# Fitting an antibody to the surface of TusB

An aspartate on a helix of TusB, a sulfurtransferase complex subunit from Nitrospirota, sits where two heavy-chain loops of an antibody Fv meet. Around it lies a mixture of acidic and basic side chains.

The target sequence: MKRILHILKRKDDAGAVEVIRAQAESNEVTVLLIQEAVDLELQGMKAKVVALAEDAKNQKAFHPQIGYKEMLDYILDSETVVTW

The starting antibody: VH: QVQLQQSDAELVKPGASVKISCKASGYTFTDSSIHWVKQKPEQGLEWIGYIIPRVDRTKYNEKFKGKATLTADKSSSTAYMQLNSLTSEDSAVYFCKMRNKDYWGQGTTLTVSS VL: DIVMTQSQKFMSTSLGNRVSVTCKASQNINSLLAWFQQKPGQSPKTLIWSASNRYSGVPDRFTGSGSGTDFTLTINNVQSEDLAEYFCQQSFDTPLTFGGGTKLEIK

Modelled complex:
């Protein structure tokens, strides 16, 4: 079991979502939604999903919002970081 | 094997400070954050916060800001929690633990009494 | 703060029985719930992570289920060594919060 951070920028990357969903079944996965991806709901995901507050302005939040400080904490405390 | 060894129980007077240690062995200390948890018999468990030893970054439960200070010494592979301005409400067992692994320290009992 | 509620503070059962410990979150936490076991005088031990995944070395008789706000830890074929307190913890948002615990007694 690994601590994995996925950073997702686009709302239309189904391949990335499929990979993330598969990894979350056996690893501690965190998904950070930035840019256009902040609108994704990601139903049925066994991963912690957070959205960058700077990018989620004036939008209904499906997920907890984090600042740049906590974003850096996730990056530094993950064994693997994947950007899509 | 991985072990988190905490300092011995403390008996202290109100108003004092205490520093609880958590010495790590069996893994690379800078590879994982260390979380701290407070346990009171009738109130259960409360998350205090974490420290990322590689870079000394911390996050605190708002309830414990000003009460707890988390530090780490990379050269001794030891995490520390200092508790300030002690009152009877601080009497509890305190645990350190690794993130997402089943490695908990044995706990440190703090008793604050006159 | 997300409140985790375990409405059953005490449960009593007999060897071989099936028991269910429940945990309710004050808001949707997806499947980001862990179950811990704490035996008297010991540190907590992880049983279940992500609602349903057994931690390494945990017997098959422990199962976790649920998502959203309602979660259950089921202990099948209860053994004498299961005398412990069981509590849930959410990791959906900070501060991380725990349920109040359920003490299981074995007759």
């Amino acid at each position: 079991m690994k601590r994995i951070l996925h950073i997702l920028k686009r709302k239309d990357d189904a391949g990335a979502v499929e990979v993330i969903r598969a990894q979350a079944e056996s690893n501690e996965v965190t998904v950070l939604l930035i840019q256009e991806a902040v609108d994704l709901e990601l139903q049925g995901m066994k991963a912690k999903v957070v959205a960058l507050a700077e990018d989620a302005k004036n939008q209904k939040a499906f997920h907890p919002q984090i600042g740049y400080k906590e974003m850096l904490d996730y990056i530094l405390d993950s064994e693997t970081v994947v950007t899509w | 094997q991985v072990q988190l060894q905490q300092s011995d129980a403390e008996l202290v007077k109100p108003g004092a400070s205490v520093k609880i240690s958590c010495k790590a062995s069996g893994y690379t200390f800078t590879d994982s954050s260390i979380h701290w948890v407070k346990q009171k018999p009738e109130q259960g468990l409360e998350w205090i916060g974490y420290i990322i030893p590689r870079v000394d970054r911390t996050k605190y439960n708002e309830k414990f800001k000003g009460k707890a200070t988390l530090t780490a010494d990379k050269s001794s592979s030891t995490a520390y929690m200092q508790l300030n301005s002690l009152t009877s409400e601080d009497s509890a067992v305190y645990f350190c633990k690794m993130r997402n692994k089943d490695y908990w320290g044995q706990g440190t009992t703090l008793t604050v009494s006159s | 703060d997300i409140v985790m509620t375990q409405s059953q503070k005490f449960m009593s059962t007999s060897l071989g029985n099936r028991v269910s410990v429940t945990c309710k979150a004050s808001q949707n936490i997806n499947s980001l719930l862990a179950w811990f076991q704490q035996k008297p005088g010991q540190s907590p031990k992880t049983l279940i992570w992500s609602a349903s995944n057994r931690y390494s070395g945990v017997p098959d008789r422990f199962t976790g289920s649920g998502s959203g706000t309602d979660f259950t830890l089921t202990i099948n074929n209860v053994q004498s060594e299961d005398l412990a307190e069981y509590f849930c913890q959410q990791s959906f948002d900070t501060p991380l919060t725990f349920g109040g615990g359920t003490k299981l007694e074995i007759k």

The structures and effects on binding described here all come from computation, not from experiment. Residues are numbered sequentially along each chain, without an antibody numbering scheme. Each trial makes two swaps in the baseline, the best design so far, so its outcome belongs to the pair.

## The heavy-chain loops and the neighboring light chain

What happens on changing heavy-chain tyrosine 50 to lysine and asparagine 100 to glutamate? Computed binding goes down sharply. Tyr50 normally hydrogen-bonds to and rests against target Asp73, while Asn100 touches target Arg3 and hydrogen-bonds to Glu28. The variant cannot be placed reliably, so repulsion between the new glutamate and Glu28 is only a possible cause.

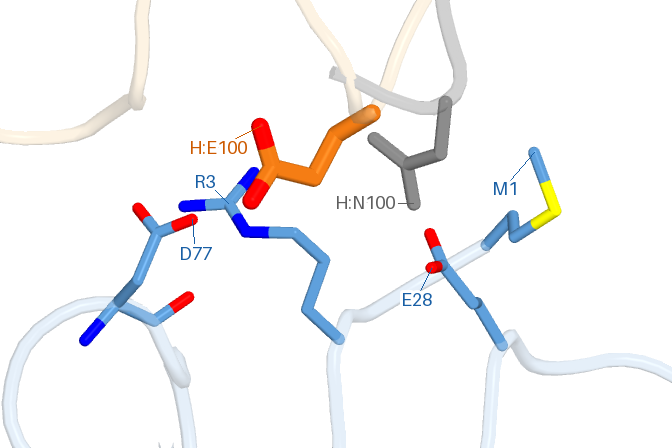
Heavy-chain asparagine 100 to glutamate is overlaid on the earlier pose, with the old side chain gray, the new one orange, and target Met1, Arg3, Glu28 and Asp77 blue. The close-ups each come from a single predicted structure, whose polar contacts are dashed; some don't hold up in repeat predictions, and the text doesn't count them.

How about heavy-chain serine 33 to valine with threonine 58 to serine? The pair is strongly disfavored by the calculation and yields no dependable pose. Ser33 hydrogen-bonds to target Asp77 through its backbone and its hydroxyl, a group valine lacks. Thr58 reaches target Lys69 through its backbone, which serine could also do, making position 33 the likelier culprit.

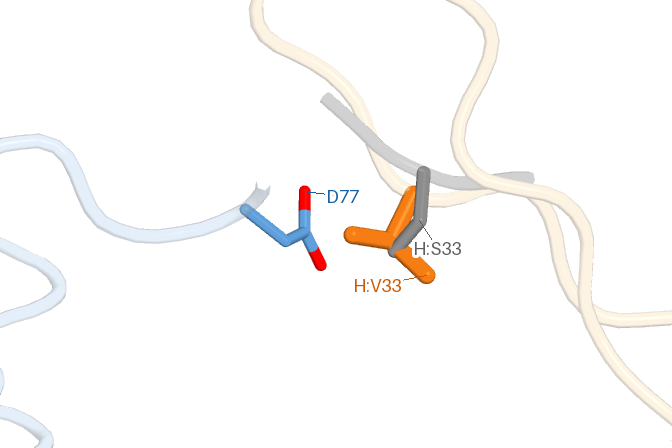
Heavy-chain serine 33 to valine is overlaid on the earlier pose beside target Asp77.

What follows from heavy-chain valine 55 to alanine and light-chain leucine 32 to valine? This design comes out ahead in the prediction and becomes the baseline. Heavy-chain position 55 still only grazes target Leu76, and light-chain position 32 still lies against target Ala47 and Lys48. Smaller side chains suffice here, but the unchanged contacts do not explain the gain.

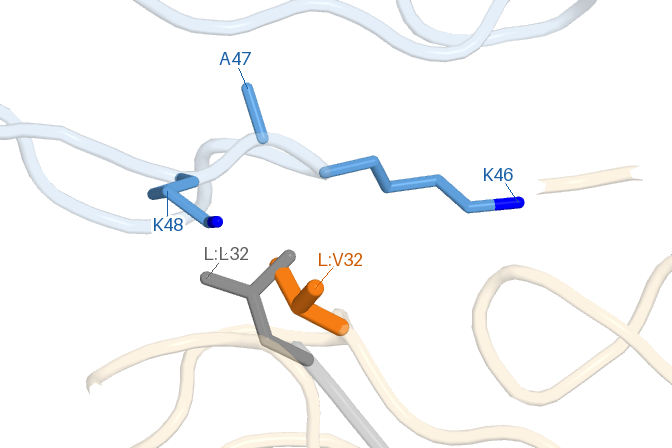
Light-chain leucine 32 to valine is shown with target Lys46, Ala47 and Lys48.

Where do heavy-chain serine 33 to arginine and light-chain serine 50 to aspartate lead? They come out far behind in the prediction, with no trustworthy placement. Light-chain Ser50 only brushes target Lys46, where an acid might seem welcome. Arginine, however, replaces the small hydroxyl facing target Asp77, and opposite charges may help little if the geometry is unsuitable.

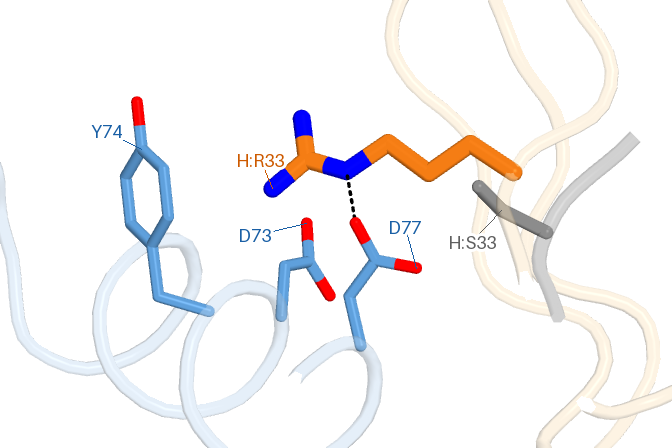
Heavy-chain serine 33 to arginine is shown with target Asp73, Tyr74 and Asp77.

## Along the acidic helix

What is the effect of heavy-chain isoleucine 52 to methionine with threonine 58 to leucine? Computed binding goes down. Methionine keeps the packing against target Asp73 and Asp77, but Leu58 loses the backbone hydrogen bond to target Lys69. Farther away, target Glu28 trades contact with heavy-chain Asn100 for light-chain Trp49, suggesting a shift in how the antibody sits.

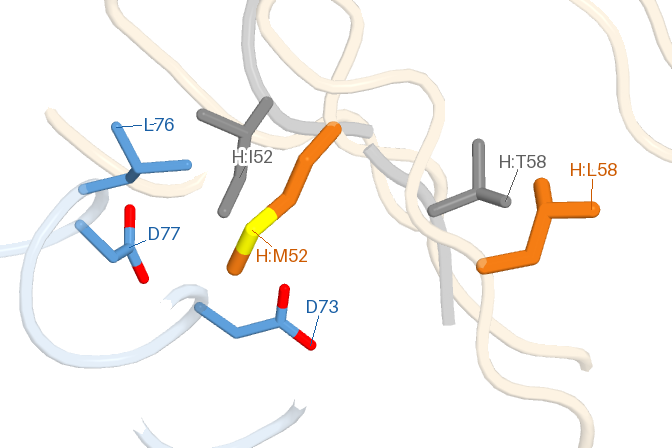
Heavy-chain isoleucine 52 to methionine and threonine 58 to leucine appear with target Asp73, Leu76 and Asp77.

How do heavy-chain serine 33 to glycine and alanine 55 to proline fare? The calculation disfavors them heavily and settles on no convincing pose. Glycine removes the hydroxyl that bonds to target Asp77, while proline constrains a position that scarcely reaches target Leu76. Either could also reshape its loop.

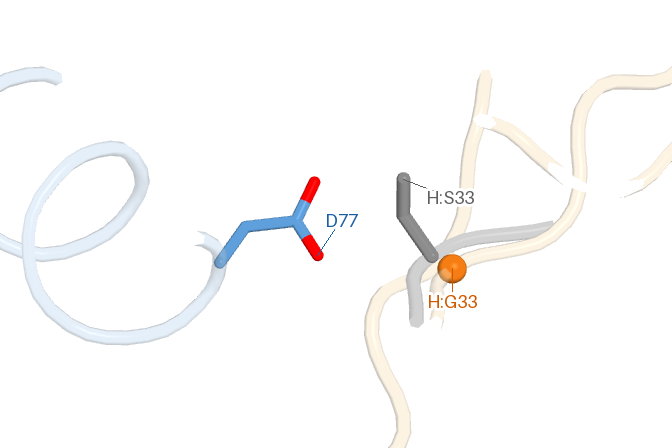
Heavy-chain serine 33 to glycine is overlaid on the earlier pose near target Asp77.

And heavy-chain isoleucine 52 to arginine with arginine 54 to leucine? Computed binding falls steeply. Arg52 forms salt bridges with target Asp73 and Asp77, where isoleucine merely packs, but Leu54 gives up a hydrogen bond to the backbone of target Leu76. Heavy-chain Ser33 also lets go of Asp77, and heavy-chain Asp31 of target Arg3. The new salt bridges apparently cannot repay the disrupted hydrogen bonds.

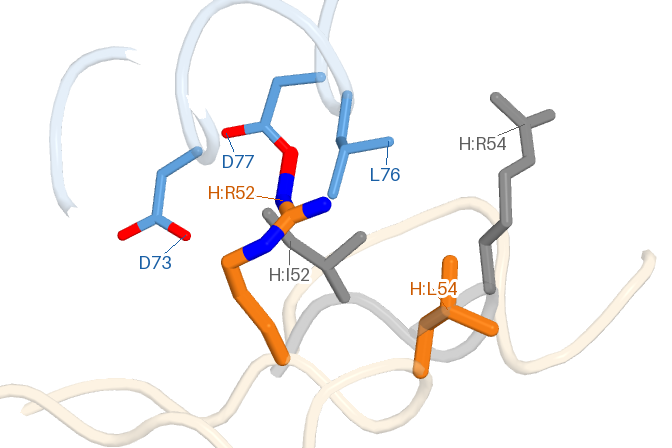
Heavy-chain isoleucine 52 to arginine and arginine 54 to leucine appear with target Asp73, Leu76 and Asp77.

What comes of heavy-chain tyrosine 50 to methionine and isoleucine 52 to proline? The variant lands far behind in the prediction, its placement uncertain. Both original residues lie against target Asp73. Methionine cannot reproduce the tyrosine's hydrogen bond, and proline may distort the backbone beside it.

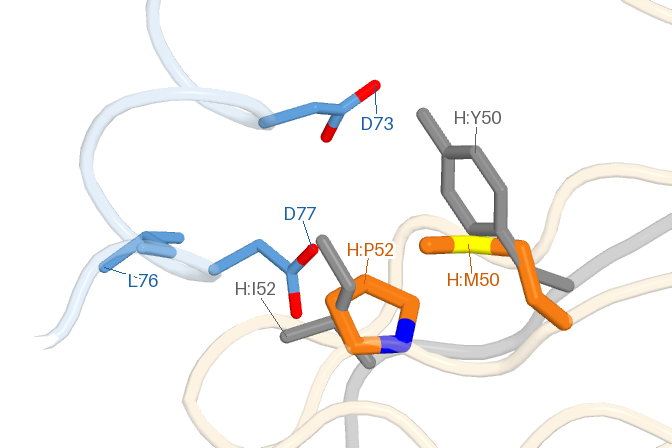
Heavy-chain tyrosine 50 to methionine and isoleucine 52 to proline appear with target Asp73, Leu76 and Asp77.

What if heavy-chain serine 33 to arginine is paired with arginine 57 to phenylalanine? The combination is disfavored by the calculation. Arg33 makes a salt bridge to target Asp73 in place of serine's bonds to Asp77. Phe57 leans on target Lys69 and Glu70, abandoning arginine's bridge to Asp73, its packing on Leu72 and its bond to the Lys69 backbone. Heavy-chain Asp31 and Arg99 lose contacts too, so the disturbance seems to spread.

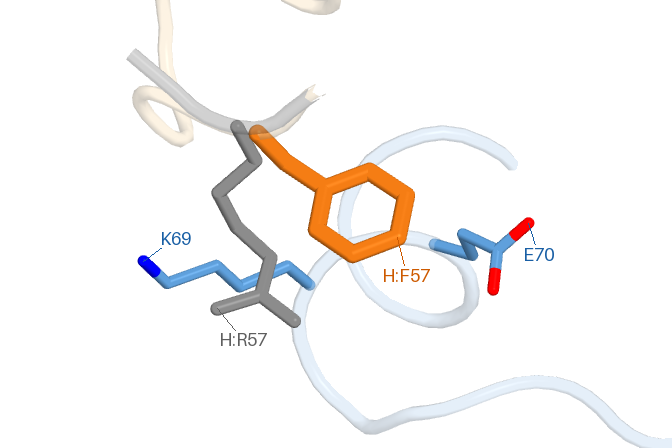
Heavy-chain arginine 57 to phenylalanine is shown near target Lys69 and Glu70, with the old binder overlaid on the new pose.

## From the target's amino terminus across to the helix

How does the design respond to heavy-chain asparagine 100 to aspartate and light-chain tryptophan 49 to histidine? It comes out behind in the prediction. Asp100 gains a salt bridge with target Arg3 but brings negative charge close to target Glu28. Of the target residues under the tryptophan, Met1, Ser26 and Asn27, the smaller histidine reaches only Met1. Repulsion and lost packing may each contribute.

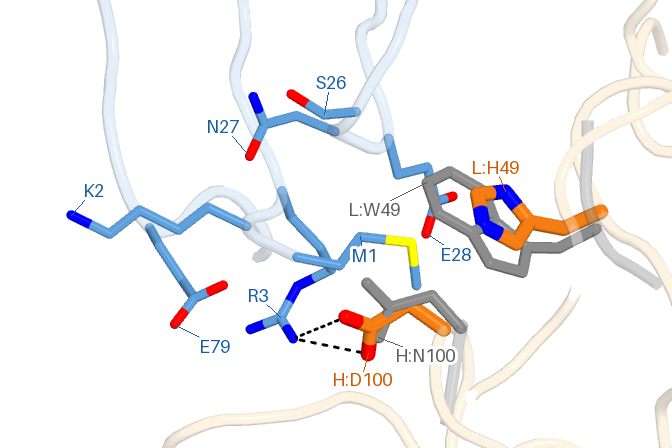
Heavy-chain asparagine 100 to aspartate and light-chain tryptophan 49 to histidine appear with target Met1, Arg3, Ser26, Asn27 and Glu28.

What about heavy-chain aspartate 31 to glutamine with arginine 57 to serine? Computed binding goes up, and both swaps join the baseline. Position 31 keeps its backbone hydrogen bond to target Arg3. Arg57 offers a salt bridge to target Asp73 at the price of positive charge beside target Lys69, whereas neutral Ser57 hydrogen-bonds to both. Relief of that repulsion is a plausible explanation, although Gln31 may share the credit.

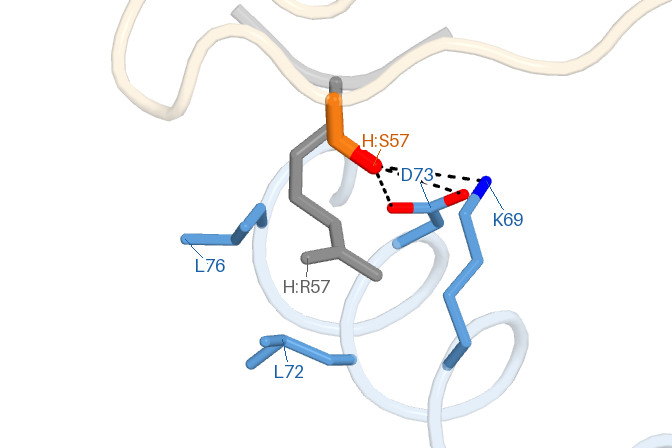
Heavy-chain arginine 57 to serine is shown with target Lys69, Leu72, Asp73 and Leu76.

What do light-chain asparagine 30 to phenylalanine and tryptophan 49 to valine do? They are strongly disfavored by the calculation. Phe30 meets target His63 but forfeits asparagine's hydrogen bond to the Ala47 backbone. Val49 touches only target Met1, whereas the baseline tryptophan also covers Ser26, Asn27 and Glu28. Nearby packing on target Lys46 and Ala47 thins as well, suggesting a looser light-chain fit.

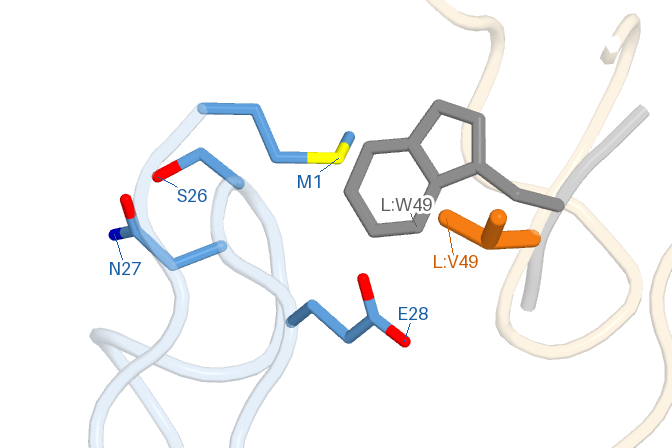
Light-chain tryptophan 49 to valine is shown with target Met1, Ser26, Asn27 and Glu28.

Where does heavy-chain arginine 99 to tryptophan, with light-chain phenylalanine 92 to tyrosine, leave the design? It finishes far behind in the prediction, without a reliable pose. Arg99 bridges target Glu28 and Asp77, a job that uncharged tryptophan cannot do. That probably matters more than adding a hydroxyl to the ring resting on target Pro64, though the trial does not separate them.

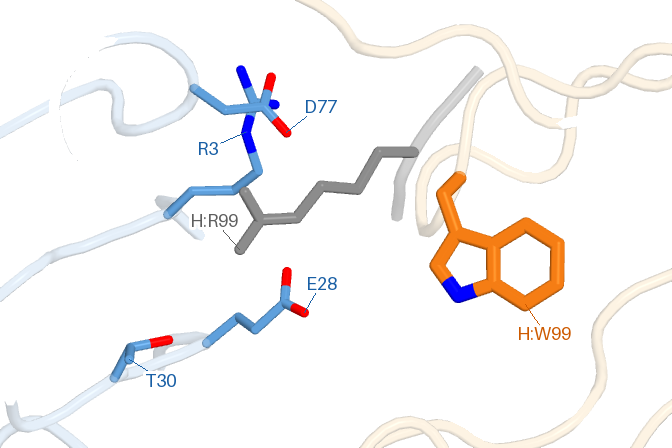
Heavy-chain arginine 99 to tryptophan is overlaid on the earlier pose among target Arg3, Glu28, Thr30 and Asp77.

## Around the light-chain loops

How do light-chain serine 50 to asparagine and phenylalanine 92 to serine compare with the baseline? Computed binding stays about level, and neither swap is kept. Asn50 preserves contact with target Lys46 and adds a hydrogen bond to its backbone, while Ser92 gives up most of the packing on target Pro64. A gain and a loss may cancel, or both may be small.

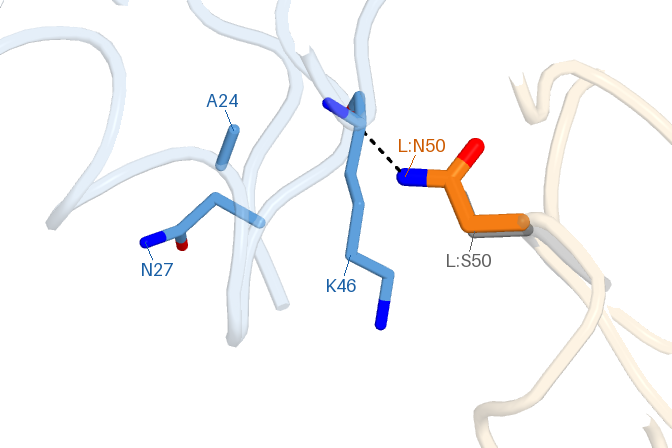
Light-chain serine 50 to asparagine is shown with target Ala24, Asn27 and Lys46.

What results from light-chain serine 50 to arginine alongside heavy-chain isoleucine 52 to tryptophan? Computed binding drops a long way. Arg50 leaves target Lys46 for a salt bridge with Glu28 and a bond to the Val29 backbone, and Trp52 spreads from target Asp73 onto Leu76 and Asp77. Meanwhile heavy-chain Ser33 loses Asp77, and heavy-chain Ser57 loses target Lys69. The added bulk may push these short polar residues out of reach.

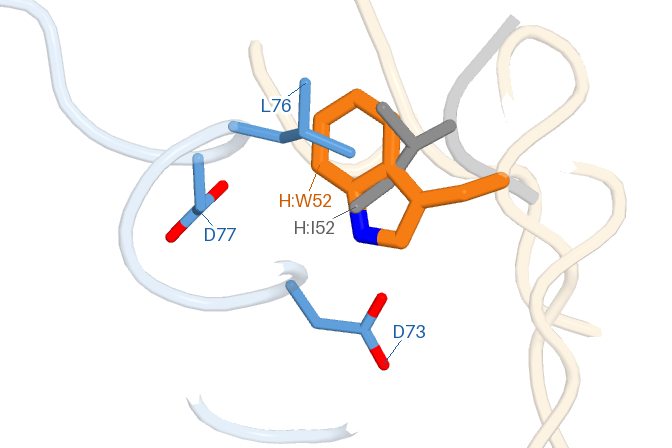
Heavy-chain isoleucine 52 to tryptophan is shown with target Asp73, Leu76 and Asp77.

What if light-chain tryptophan 49 to valine comes with phenylalanine 92 to threonine? The calculation disfavors the pair. Val49 again keeps only target Met1, Thr92 merely skims target Lys48 and Pro64, and light-chain Asn30 and Val32 lose their hold on target Ala47. Since shrinking position 92 is tolerated in another pairing, the missing tryptophan is the stronger suspect.

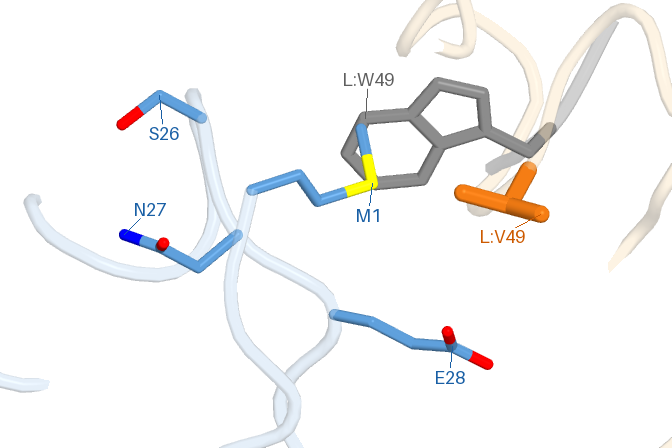
Light-chain tryptophan 49 to valine appears beside target Met1, Ser26, Asn27 and Glu28.

## The whole interface

The best design combines heavy-chain aspartate 31 to glutamine, valine 55 to alanine and arginine 57 to serine with light-chain leucine 32 to valine. It comes out far ahead of the start in the prediction, with moderate confidence in the modelled interface.

Its sequence: VH: QVQLQQSDAELVKPGASVKISCKASGYTFTQSSIHWVKQKPEQGLEWIGYIIPRADSTKYNEKFKGKATLTADKSSSTAYMQLNSLTSEDSAVYFCKMRNKDYWGQGTTLTVSS VL: DIVMTQSQKFMSTSLGNRVSVTCKASQNINSVLAWFQQKPGQSPKTLIWSASNRYSGVPDRFTGSGSGTDFTLTINNVQSEDLAEYFCQQSFDTPLTFGGGTKLEIK

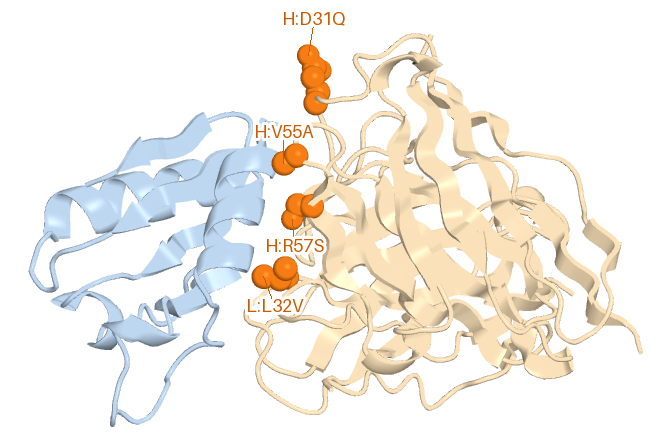
The final complex shows the target in pale blue and the binder in pale orange, with side chains that differ from the start as orange spheres.

The predictions favor a closely fitted polar surface against the target's acidic helix. On the heavy chain, that means the small hydroxyl of Ser33 at target Asp77, Tyr50 and the moderately sized Ile52 at target Asp73, and positively charged Arg99 between target Glu28 and Asp77. Where opposite target charges sit together, neutral polar residues appear suitable, as with heavy-chain Ser57 and Asn100. On the light chain, the favored design keeps the broad ring of Trp49 over target Met1 and Ser26 to Glu28, with Asn30 and compact Val32 at target Ala47.

Because the swaps come in pairs, these preferences remain inferences. The predictions nonetheless argue against replacing heavy-chain Ser33 or Arg99, shrinking light-chain Trp49, or adding bulk and salt bridges at the expense of the hydrogen bonds around target Asp77.